# Reading a nanobody interface on ribosomal protein uL24

The starting design is a 118-residue nanobody modelled against uL24, a protein of the large ribosomal subunit, here from the Terrabacteria group.

Target sequence: MAARVKREDTVQVVRGRDKGKRGTVQQVDRREGVALVEGVNIVKKHVRAGQQTARQAGIISMETPIALSKLMPVCPSCDRPVRVGIKALQDGTKSRVCKRCGEMLS

Starting nanobody: QVQLVESGGGMVQPGGSLRLSCAASGFTFDRVSMSWVRRAPGKGPEWVSTISVNHGYRNYADSVKGRFTISRDNAKNTLYLQMNSLKPEDTALYYCAATEAFSGETHWGQGTQVTVSS

Predicted starting complex, target first:
């Protein structure tokens, strides 16, 4: 099955605490069903000292993985989160298409 | 083995500038989020800035916004912090930290001292 959400897509969060936020997909972990999205799912994370002294323990603000089920790709023509269809091209490859307007997604 | 080595600290007068570097080895640099954290004398750690895995997202503590710029060069496995308009309250030991994107595991450097004084 062709991937609905790919690295470098613009996506919108459609459920959860960040609903309505958009960002660029940085990485996808398909086995775990999560992605890192720029500016999305930002948390303050307490981190323990590594190999060093306890003085290096602290709080870091960072993006954390968000479930793929909470994301939809944004169609640039519609400027909306959309469902994705598949279109077979002449050369036998497949492309994602916006089910709202029919335009191909890259 | 994982190593993070900070450099570029020193003494500078108020209003001055410094550029910190953090050289990384022993892990896949483009798979980590990179941060600067500082610890002033007698105080706990304070988060300064974080740059995303792909260098597209940068975030700063309010106390440094507009004065500090975080950047990374993935080809050189190096993190930077450009610090402008330095104030005495910026005096601290500055650490870099690398956090793996999906596991959350964090590695720390030993720090570089920045002193802002007349």
């Amino acid at each position: 099955m062709a991937a609905r959400v790919k690295r470098e897509d613009t996506v919108q969060v459609v459920r959860g605490r960040d609903k309505g936020k958009r960002g660029t997909v940085q990485q996808v972990d398909r086995r775990e069903g999560v992605a890192l999205v720029e500016g999305v799912n930002i948390v303050k994370k307490h981190v323990r000292a590594g190999q060093q002294t306890a003085r290096q323990a602290g709080i870091i603000s960072m993006e954390t993985p968000i479930a793929l089920s909470k994301l939809m790709p944004v169609c640039p023509s519609c400027d909306r989160p959309v469902r994705v269809g598949i279109k077979a091209l002449q050369d036998g490859t497949k492309s994602r298409v916006c089910k709202r307007c029919g335009e191909m997604l890259s | 083995q994982v190593q993070l080595v900070e450099s570029g600290g020193g003494m500078v007068q108020p209003g001055g500038s410094l550029r910190l570097s953090c050289a990384a080895s022993g892990f896949t640099f483009d798979r980590v989020s990179m941060s600067w954290v500082r610890r002033a004398p007698g105080k706990g750690p304070e988060w300064v800035s974080t740059i995303s895995v792909n260098h597209g997202y940068r975030n700063y503590a309010d106390s440094v916004k507009g004065r500090f710029t975080i950047s990374r060069d993935n080809a050189k496995n190096t993190l930077y912090l450009q610090m402008n308009s330095l104030k005495p309250e910026d005096t601290a030991l500055y650490y870099c930290a690398a956090t793996e994107a999906f596991s959350g595991e964090t590695h720390w450097g030993q720090g570089t001292q920045v002193t802002v004084s007349s």

Numbering runs sequentially along each chain rather than by an antibody scheme. The nanobody lies across the target's strands and adjoining loops, using its framework as well as its three binding loops, the CDRs. Framework W47 and W108 join S35 of CDR1 around target I60. In CDR2, Y57 rests against target I42 and E63, while in CDR3, T99 meets target M62 and F102 covers a patch around target L36.

Each mutant is compared with the parent, the best design up to that point. All the structures and binding verdicts here come from prediction, and none has been measured.

## 1. Y57A

Y57A, in CDR2, is predicted to bind worse than the parent. The tyrosine lies against target E38, G39, I42 and E63, a surface that alanine's methyl group is probably too small to cover. The mutant has no reliable placement on the target, and Y57 stays.

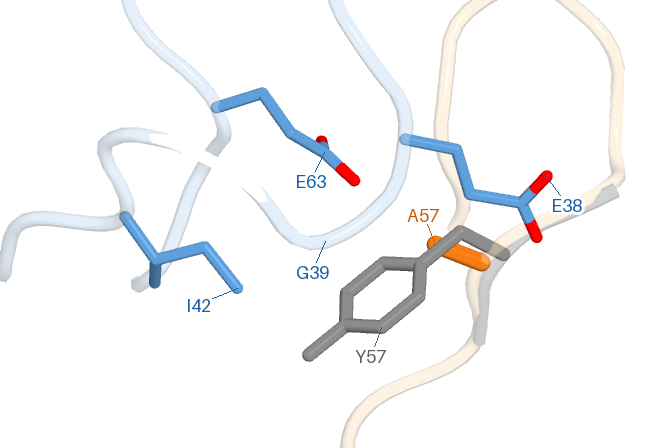
Y57A beside target E38, G39, I42 and E63, with the old side chain in gray, the new one in orange and target residues in blue. These views use one predicted model apiece and draw its polar contacts as dashes; only those that persist from model to model count as bonds in the text.

## 2. N59F

N59F, also in CDR2, is disfavored by the calculation. The asparagine hydrogen-bonds to target S61, which a phenylalanine side chain cannot do. No dependable complex emerges, and either the missing bond or the added bulk could be responsible.

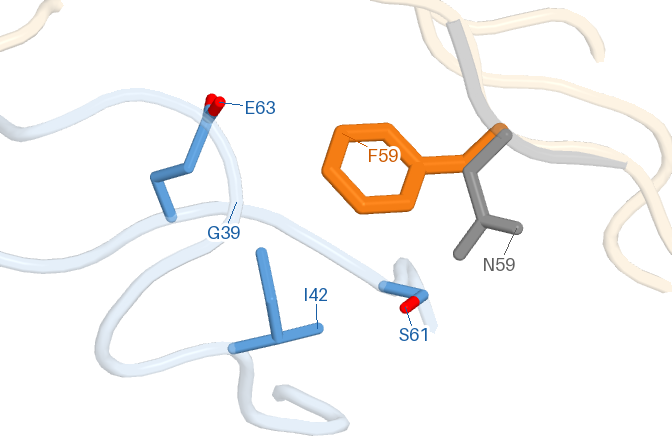
N59F laid onto the parent's pose, near target G39, I42, S61 and E63.

## 3. S52G

S52G makes a better predicted binder and becomes the parent. This CDR2 serine only grazes target Q26, E38 and E63, and glycine keeps just a faint touch on the last.

The main changes are elsewhere. Nanobody R31 and N54 gain hydrogen bonds to target Q27 and Q26 respectively, and nanobody V53 settles against target L36. In exchange, nanobody Y57 stops packing against target E38 and G39, and framework G109 loses a backbone hydrogen bond to target Q56. Removing the side chain may let CDR2 seat itself more comfortably.

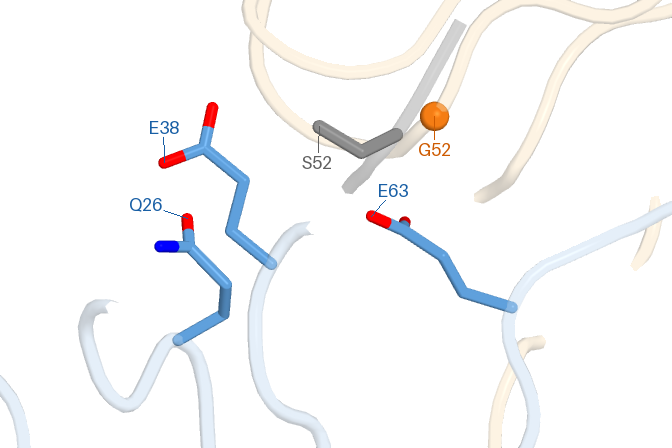
S52G with target Q26, E38 and E63.

## 4. V53S

V53S is predicted to be strongly deleterious. In the parent, this CDR2 valine presses against target Q26 and L36. Serine is smaller and polar, so it is probably a poor partner for the leucine, and the mutant finds no convincing binding position.

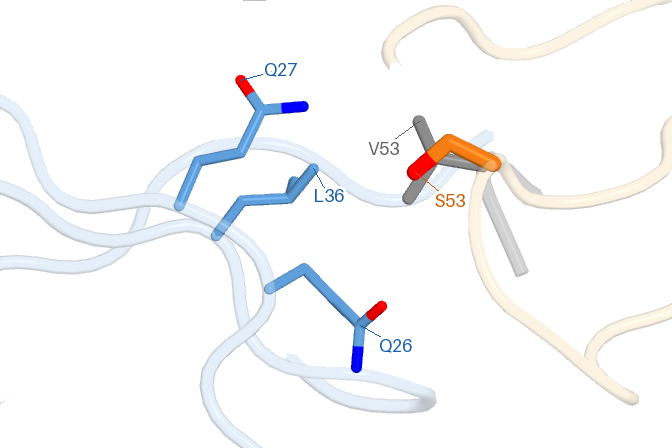
V53S superimposed on the parent's pose, with target Q26, Q27 and L36.

## 5. G104Q

G104Q, in CDR3, gives a poorer predicted binder. The glycine hardly reaches target K45, whereas glutamine hydrogen-bonds to it through both backbone and side chain. Nanobody D30 also gains a salt bridge to target R7.

However, nanobody W47 loses contact with target S61, and nanobody T50 loses both its hydrogen bond to that residue's backbone and its packing against target M62. The new polar contacts apparently do not make up for a looser hold on this strand.

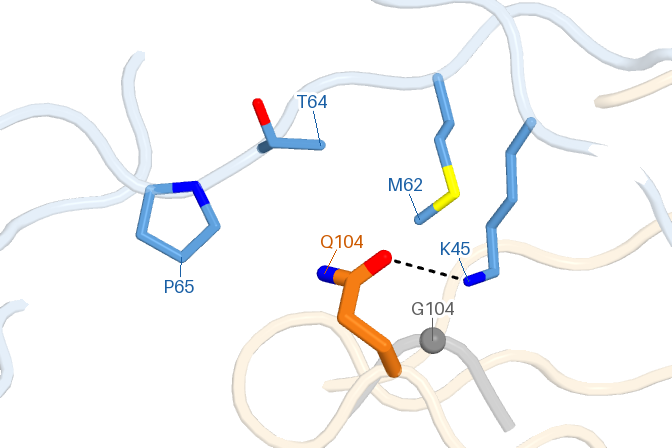
G104Q among target K45, M62, T64 and P65.

## 6. R31Q

With R31Q in CDR1, the nanobody is predicted to bind far worse. The arginine donates a hydrogen bond to target Q27. Glutamine can form such bonds too, but it is shorter and uncharged, so reach or charge may matter here. The modelled complex is too uncertain to say which.

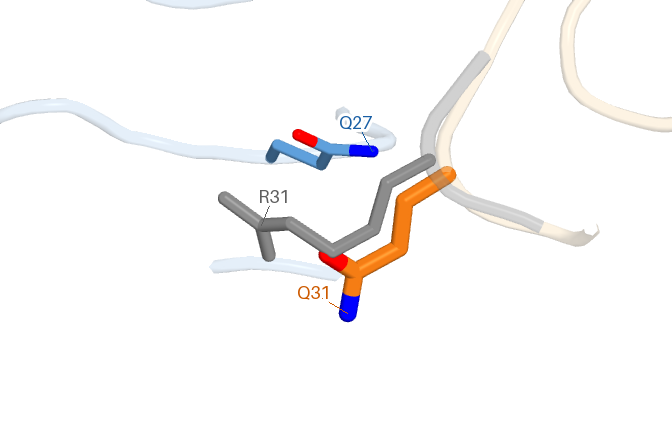
R31Q placed on the parent's pose, next to target Q27.

## 7. Y57N

Y57N is heavily disfavored by the calculation. In the current parent, the tyrosine leans on target I42 and E63 and hydrogen-bonds to target S61. Asparagine remains polar but lacks the ring's length and broad face, which probably support those contacts. No clear binding mode results.

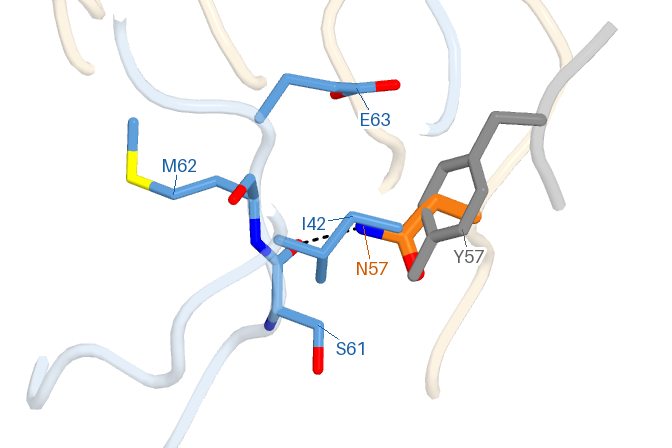
Y57N with target I42, S61, M62 and E63.

## 8. F102R

The CDR3 mutation F102R yields a much poorer predicted binder. The phenylalanine covers target V34, L36 and P65, along with target Q27 and D29. Arginine could in principle pair with that aspartate, but it would bring a charge onto three nonpolar residues. That mismatch may be why the mutant cannot be placed with confidence.

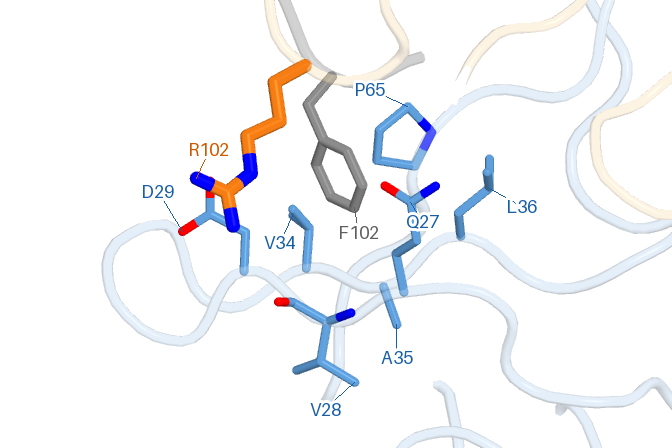
F102R overlaid on the parent's pose, with target residues including Q27, D29, V34, L36 and P65.

## 9. Y57K

Y57K is predicted to bind much worse. Lysine offers a positive charge near target E63, but gives up the ring that lies against that glutamate and target I42. The mutant has no well-defined position on the target, and a thin, flexible chain seems a poor substitute for a flat aromatic surface.

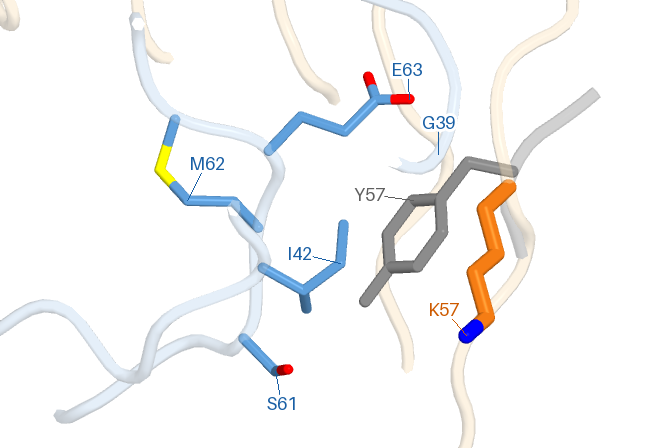
Y57K laid onto the parent's pose, beside target G39, I42, S61, M62 and E63.

## 10. Y57R

Y57R is predicted to be deleterious. Arginine has a flat end group and can donate hydrogen bonds, yet it produces no trustworthy arrangement to replace the tyrosine's contacts with target I42, S61 and E63. With alanine, asparagine and lysine also disfavored, the simplest inference is that this site prefers an aromatic ring.

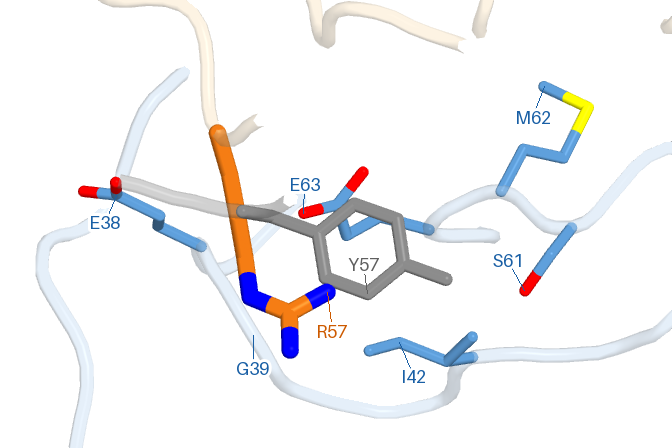
Y57R with target E38, G39, I42, S61, M62 and E63.

## 11. V32Y

V32Y, in CDR1, is favored by the calculation and joins S52G in the parent. Neither valine nor tyrosine makes a lasting contact with the target. Elsewhere, nanobody G109 regains its backbone hydrogen bond to target Q56, while nanobody R31 loses its bond to target Q27. This trade does not explain the gain, which might come from an effect on loop shape.

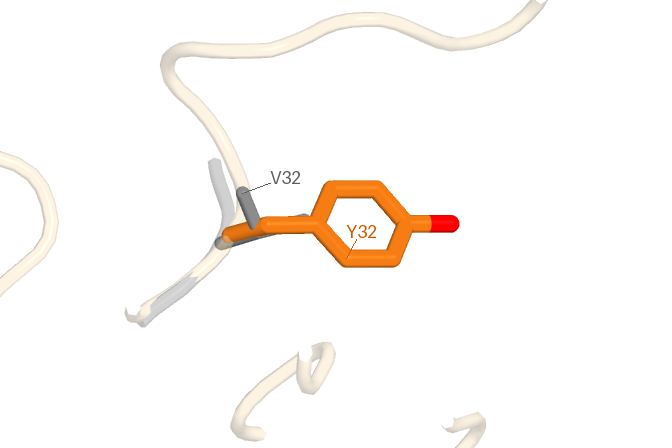
V32Y, with no target residue near enough to be drawn.

## 12. G56F

The G56F mutant is a poorer predicted binder. This CDR2 glycine hydrogen-bonds through its backbone to target E38, and phenylalanine replaces that bond with packing against the same residue. A nonpolar ring is probably a less suitable partner for glutamate, and the loop may also miss glycine's flexibility.

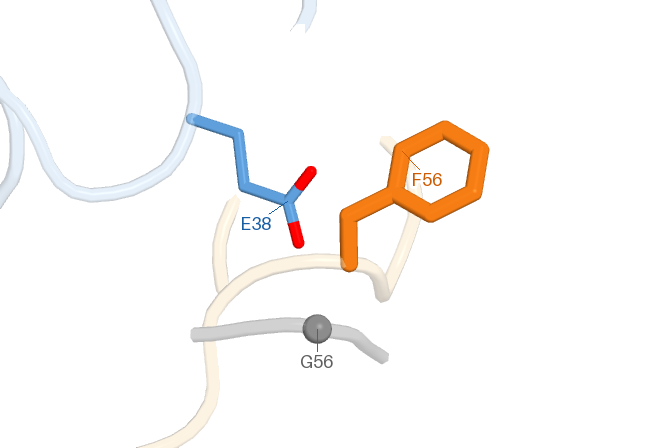
G56F next to target E38.

## 13. S35Y

S35Y is predicted to be highly deleterious. The small serine at the end of CDR1 touches target I60, which framework W47 also contacts. There is probably no room for a tyrosine ring here, although without a credible model of the mutant complex, crowding remains an inference.

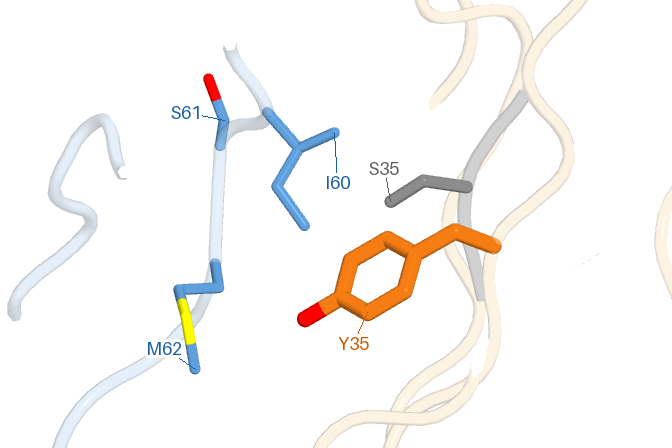
S35Y facing target I60, S61 and M62.

## 14. G52F

G52F is predicted to bind far worse than the parent. The glycine only brushes target E63, and adding a ring leaves the nanobody without a reliable fit. Since even serine fares worse than glycine here, CDR2 may need this space left empty to lie against the target.

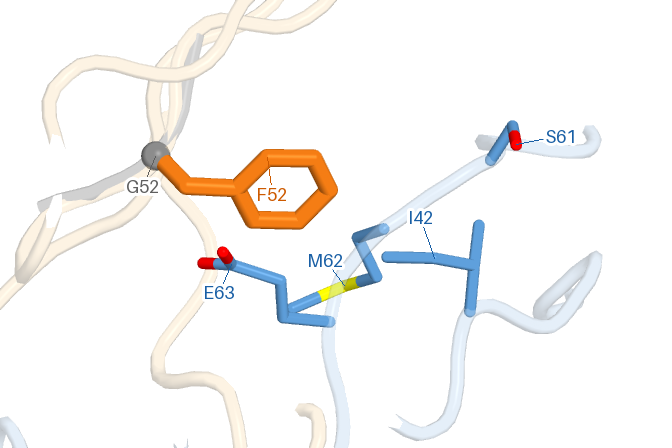
G52F superimposed on the parent's pose, with target I42, S61, M62 and E63.

## 15. A101P

A101P, in CDR3, is predicted to be beneficial and is carried forward with S52G and V32Y. Alanine contacts target L36, and proline keeps that contact while also reaching target M62. Its nonpolar ring suits both side chains, and its restricted backbone may help steady the neighboring nanobody F102.

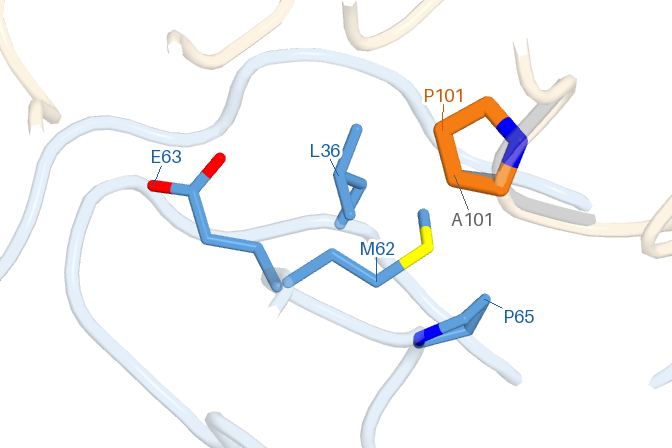
A101P with target L36, M62, E63 and P65.

## 16. P101G

P101G is strongly disfavored by the calculation. Where proline bridges target L36 and M62, glycine holds no consistent contact, and the nanobody adopts a different pose. The order of proline, then alanine, then glycine fits a need for nonpolar surface, a stiffer loop, or both.

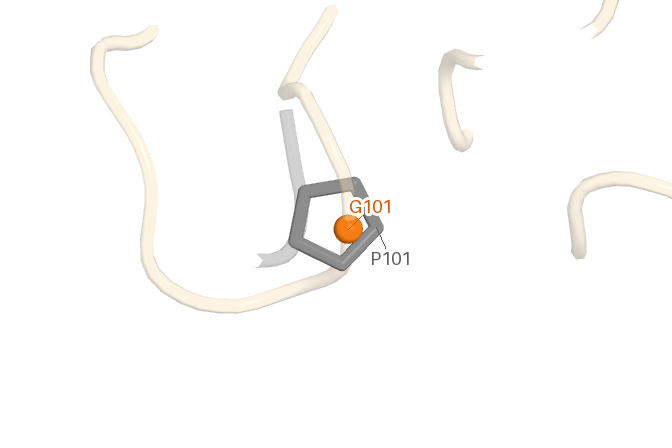
P101G with the parent laid onto the mutant's pose and no target residue close enough to be drawn.

## 17. E100N

E100N is predicted to be about neutral, and the parent is kept. The CDR3 glutamate only skims target Q27, and asparagine has no persistent partner. Nanobody G56 and Y57 lose their backbone hydrogen bonds to target E38, and nanobody P101 loses contact with target M62. The contacts do not explain why these losses cost so little.

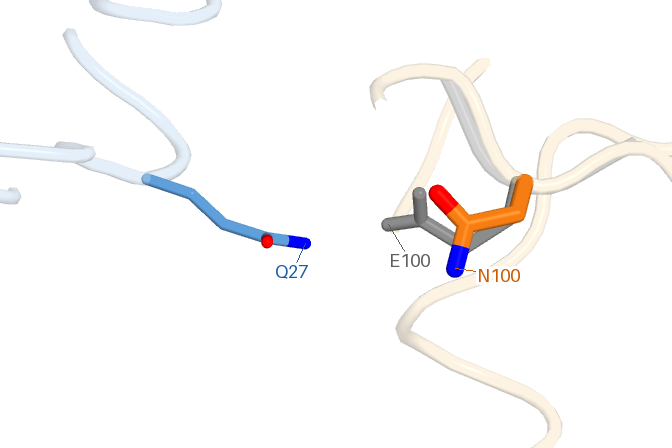
E100N near target Q27.

## 18. G52Y

G52Y makes a far poorer predicted binder. In place of glycine's light touch on target E63, tyrosine brings a large ring, and no dependable complex is found. Its hydroxyl group does not avert the penalty seen with phenylalanine, which again points to size as the likely problem.

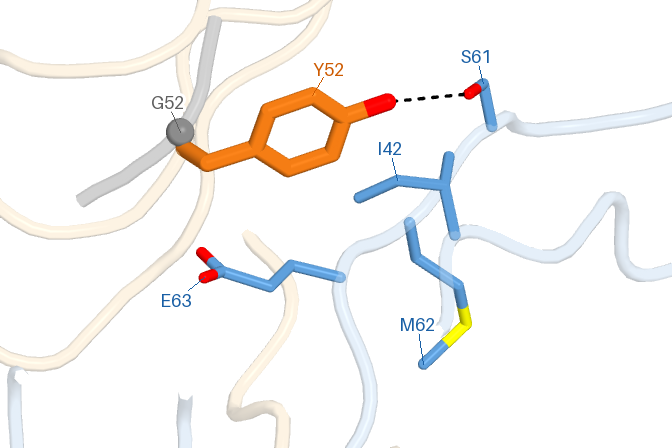
G52Y with target I42, S61, M62 and E63.

## The best design and what the target wants

The best design of the series is V32Y/S52G/A101P. It is predicted to bind far better than the starting nanobody, with moderate confidence in the modelled interface.

Final nanobody: QVQLVESGGGMVQPGGSLRLSCAASGFTFDRYSMSWVRRAPGKGPEWVSTIGVNHGYRNYADSVKGRFTISRDNAKNTLYLQMNSLKPEDTALYYCAATEPFSGETHWGQGTQVTVSS

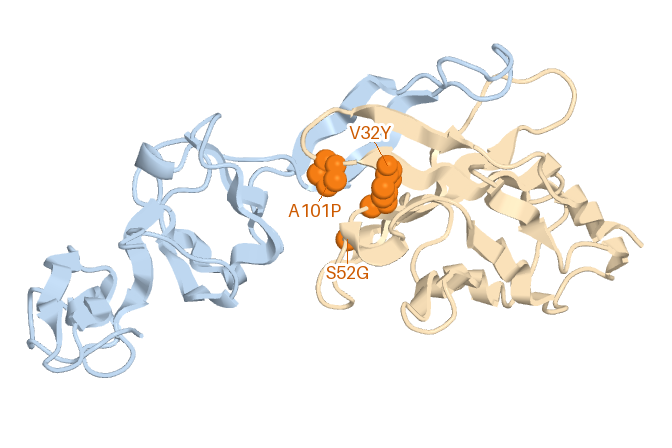
The whole final complex, with the target in pale blue, the nanobody in pale orange and the side chains that differ from the start as orange spheres.

The predictions favor nonpolar cover for the target's V34, L36, M62 and P65. The nanobody supplies it with valine at 53, proline at 101 and phenylalanine at 102, assisted by T99. They also favor tyrosine at nanobody position 57, against target I42 and E63, and prefer tyrosine to valine at nanobody position 32 for reasons the contacts leave open.

Hydrogen bonds surround this packing. In the final model, nanobody R31 again bonds to target Q27, nanobody N54 to target Q26, nanobody T50 and N59 to target S61, and the backbone of nanobody G56 and Y57 to target E38. The framework adds W47 against target I60 and W108 against target V47 and Q56, though no mutant tests either tryptophan.

Elsewhere on the nanobody, the predictions favor staying small, with serine at 35 and glycine at 52, 56 and 104. They disfavor aromatic rings at 35, 52, 56 and 59, positive charge at 57 or 102, and shorter side chains at 31, 53, 57 or 101. The best predicted binder for this surface covers its nonpolar patches and keeps bulk out of the places where the two proteins appear to fit closely.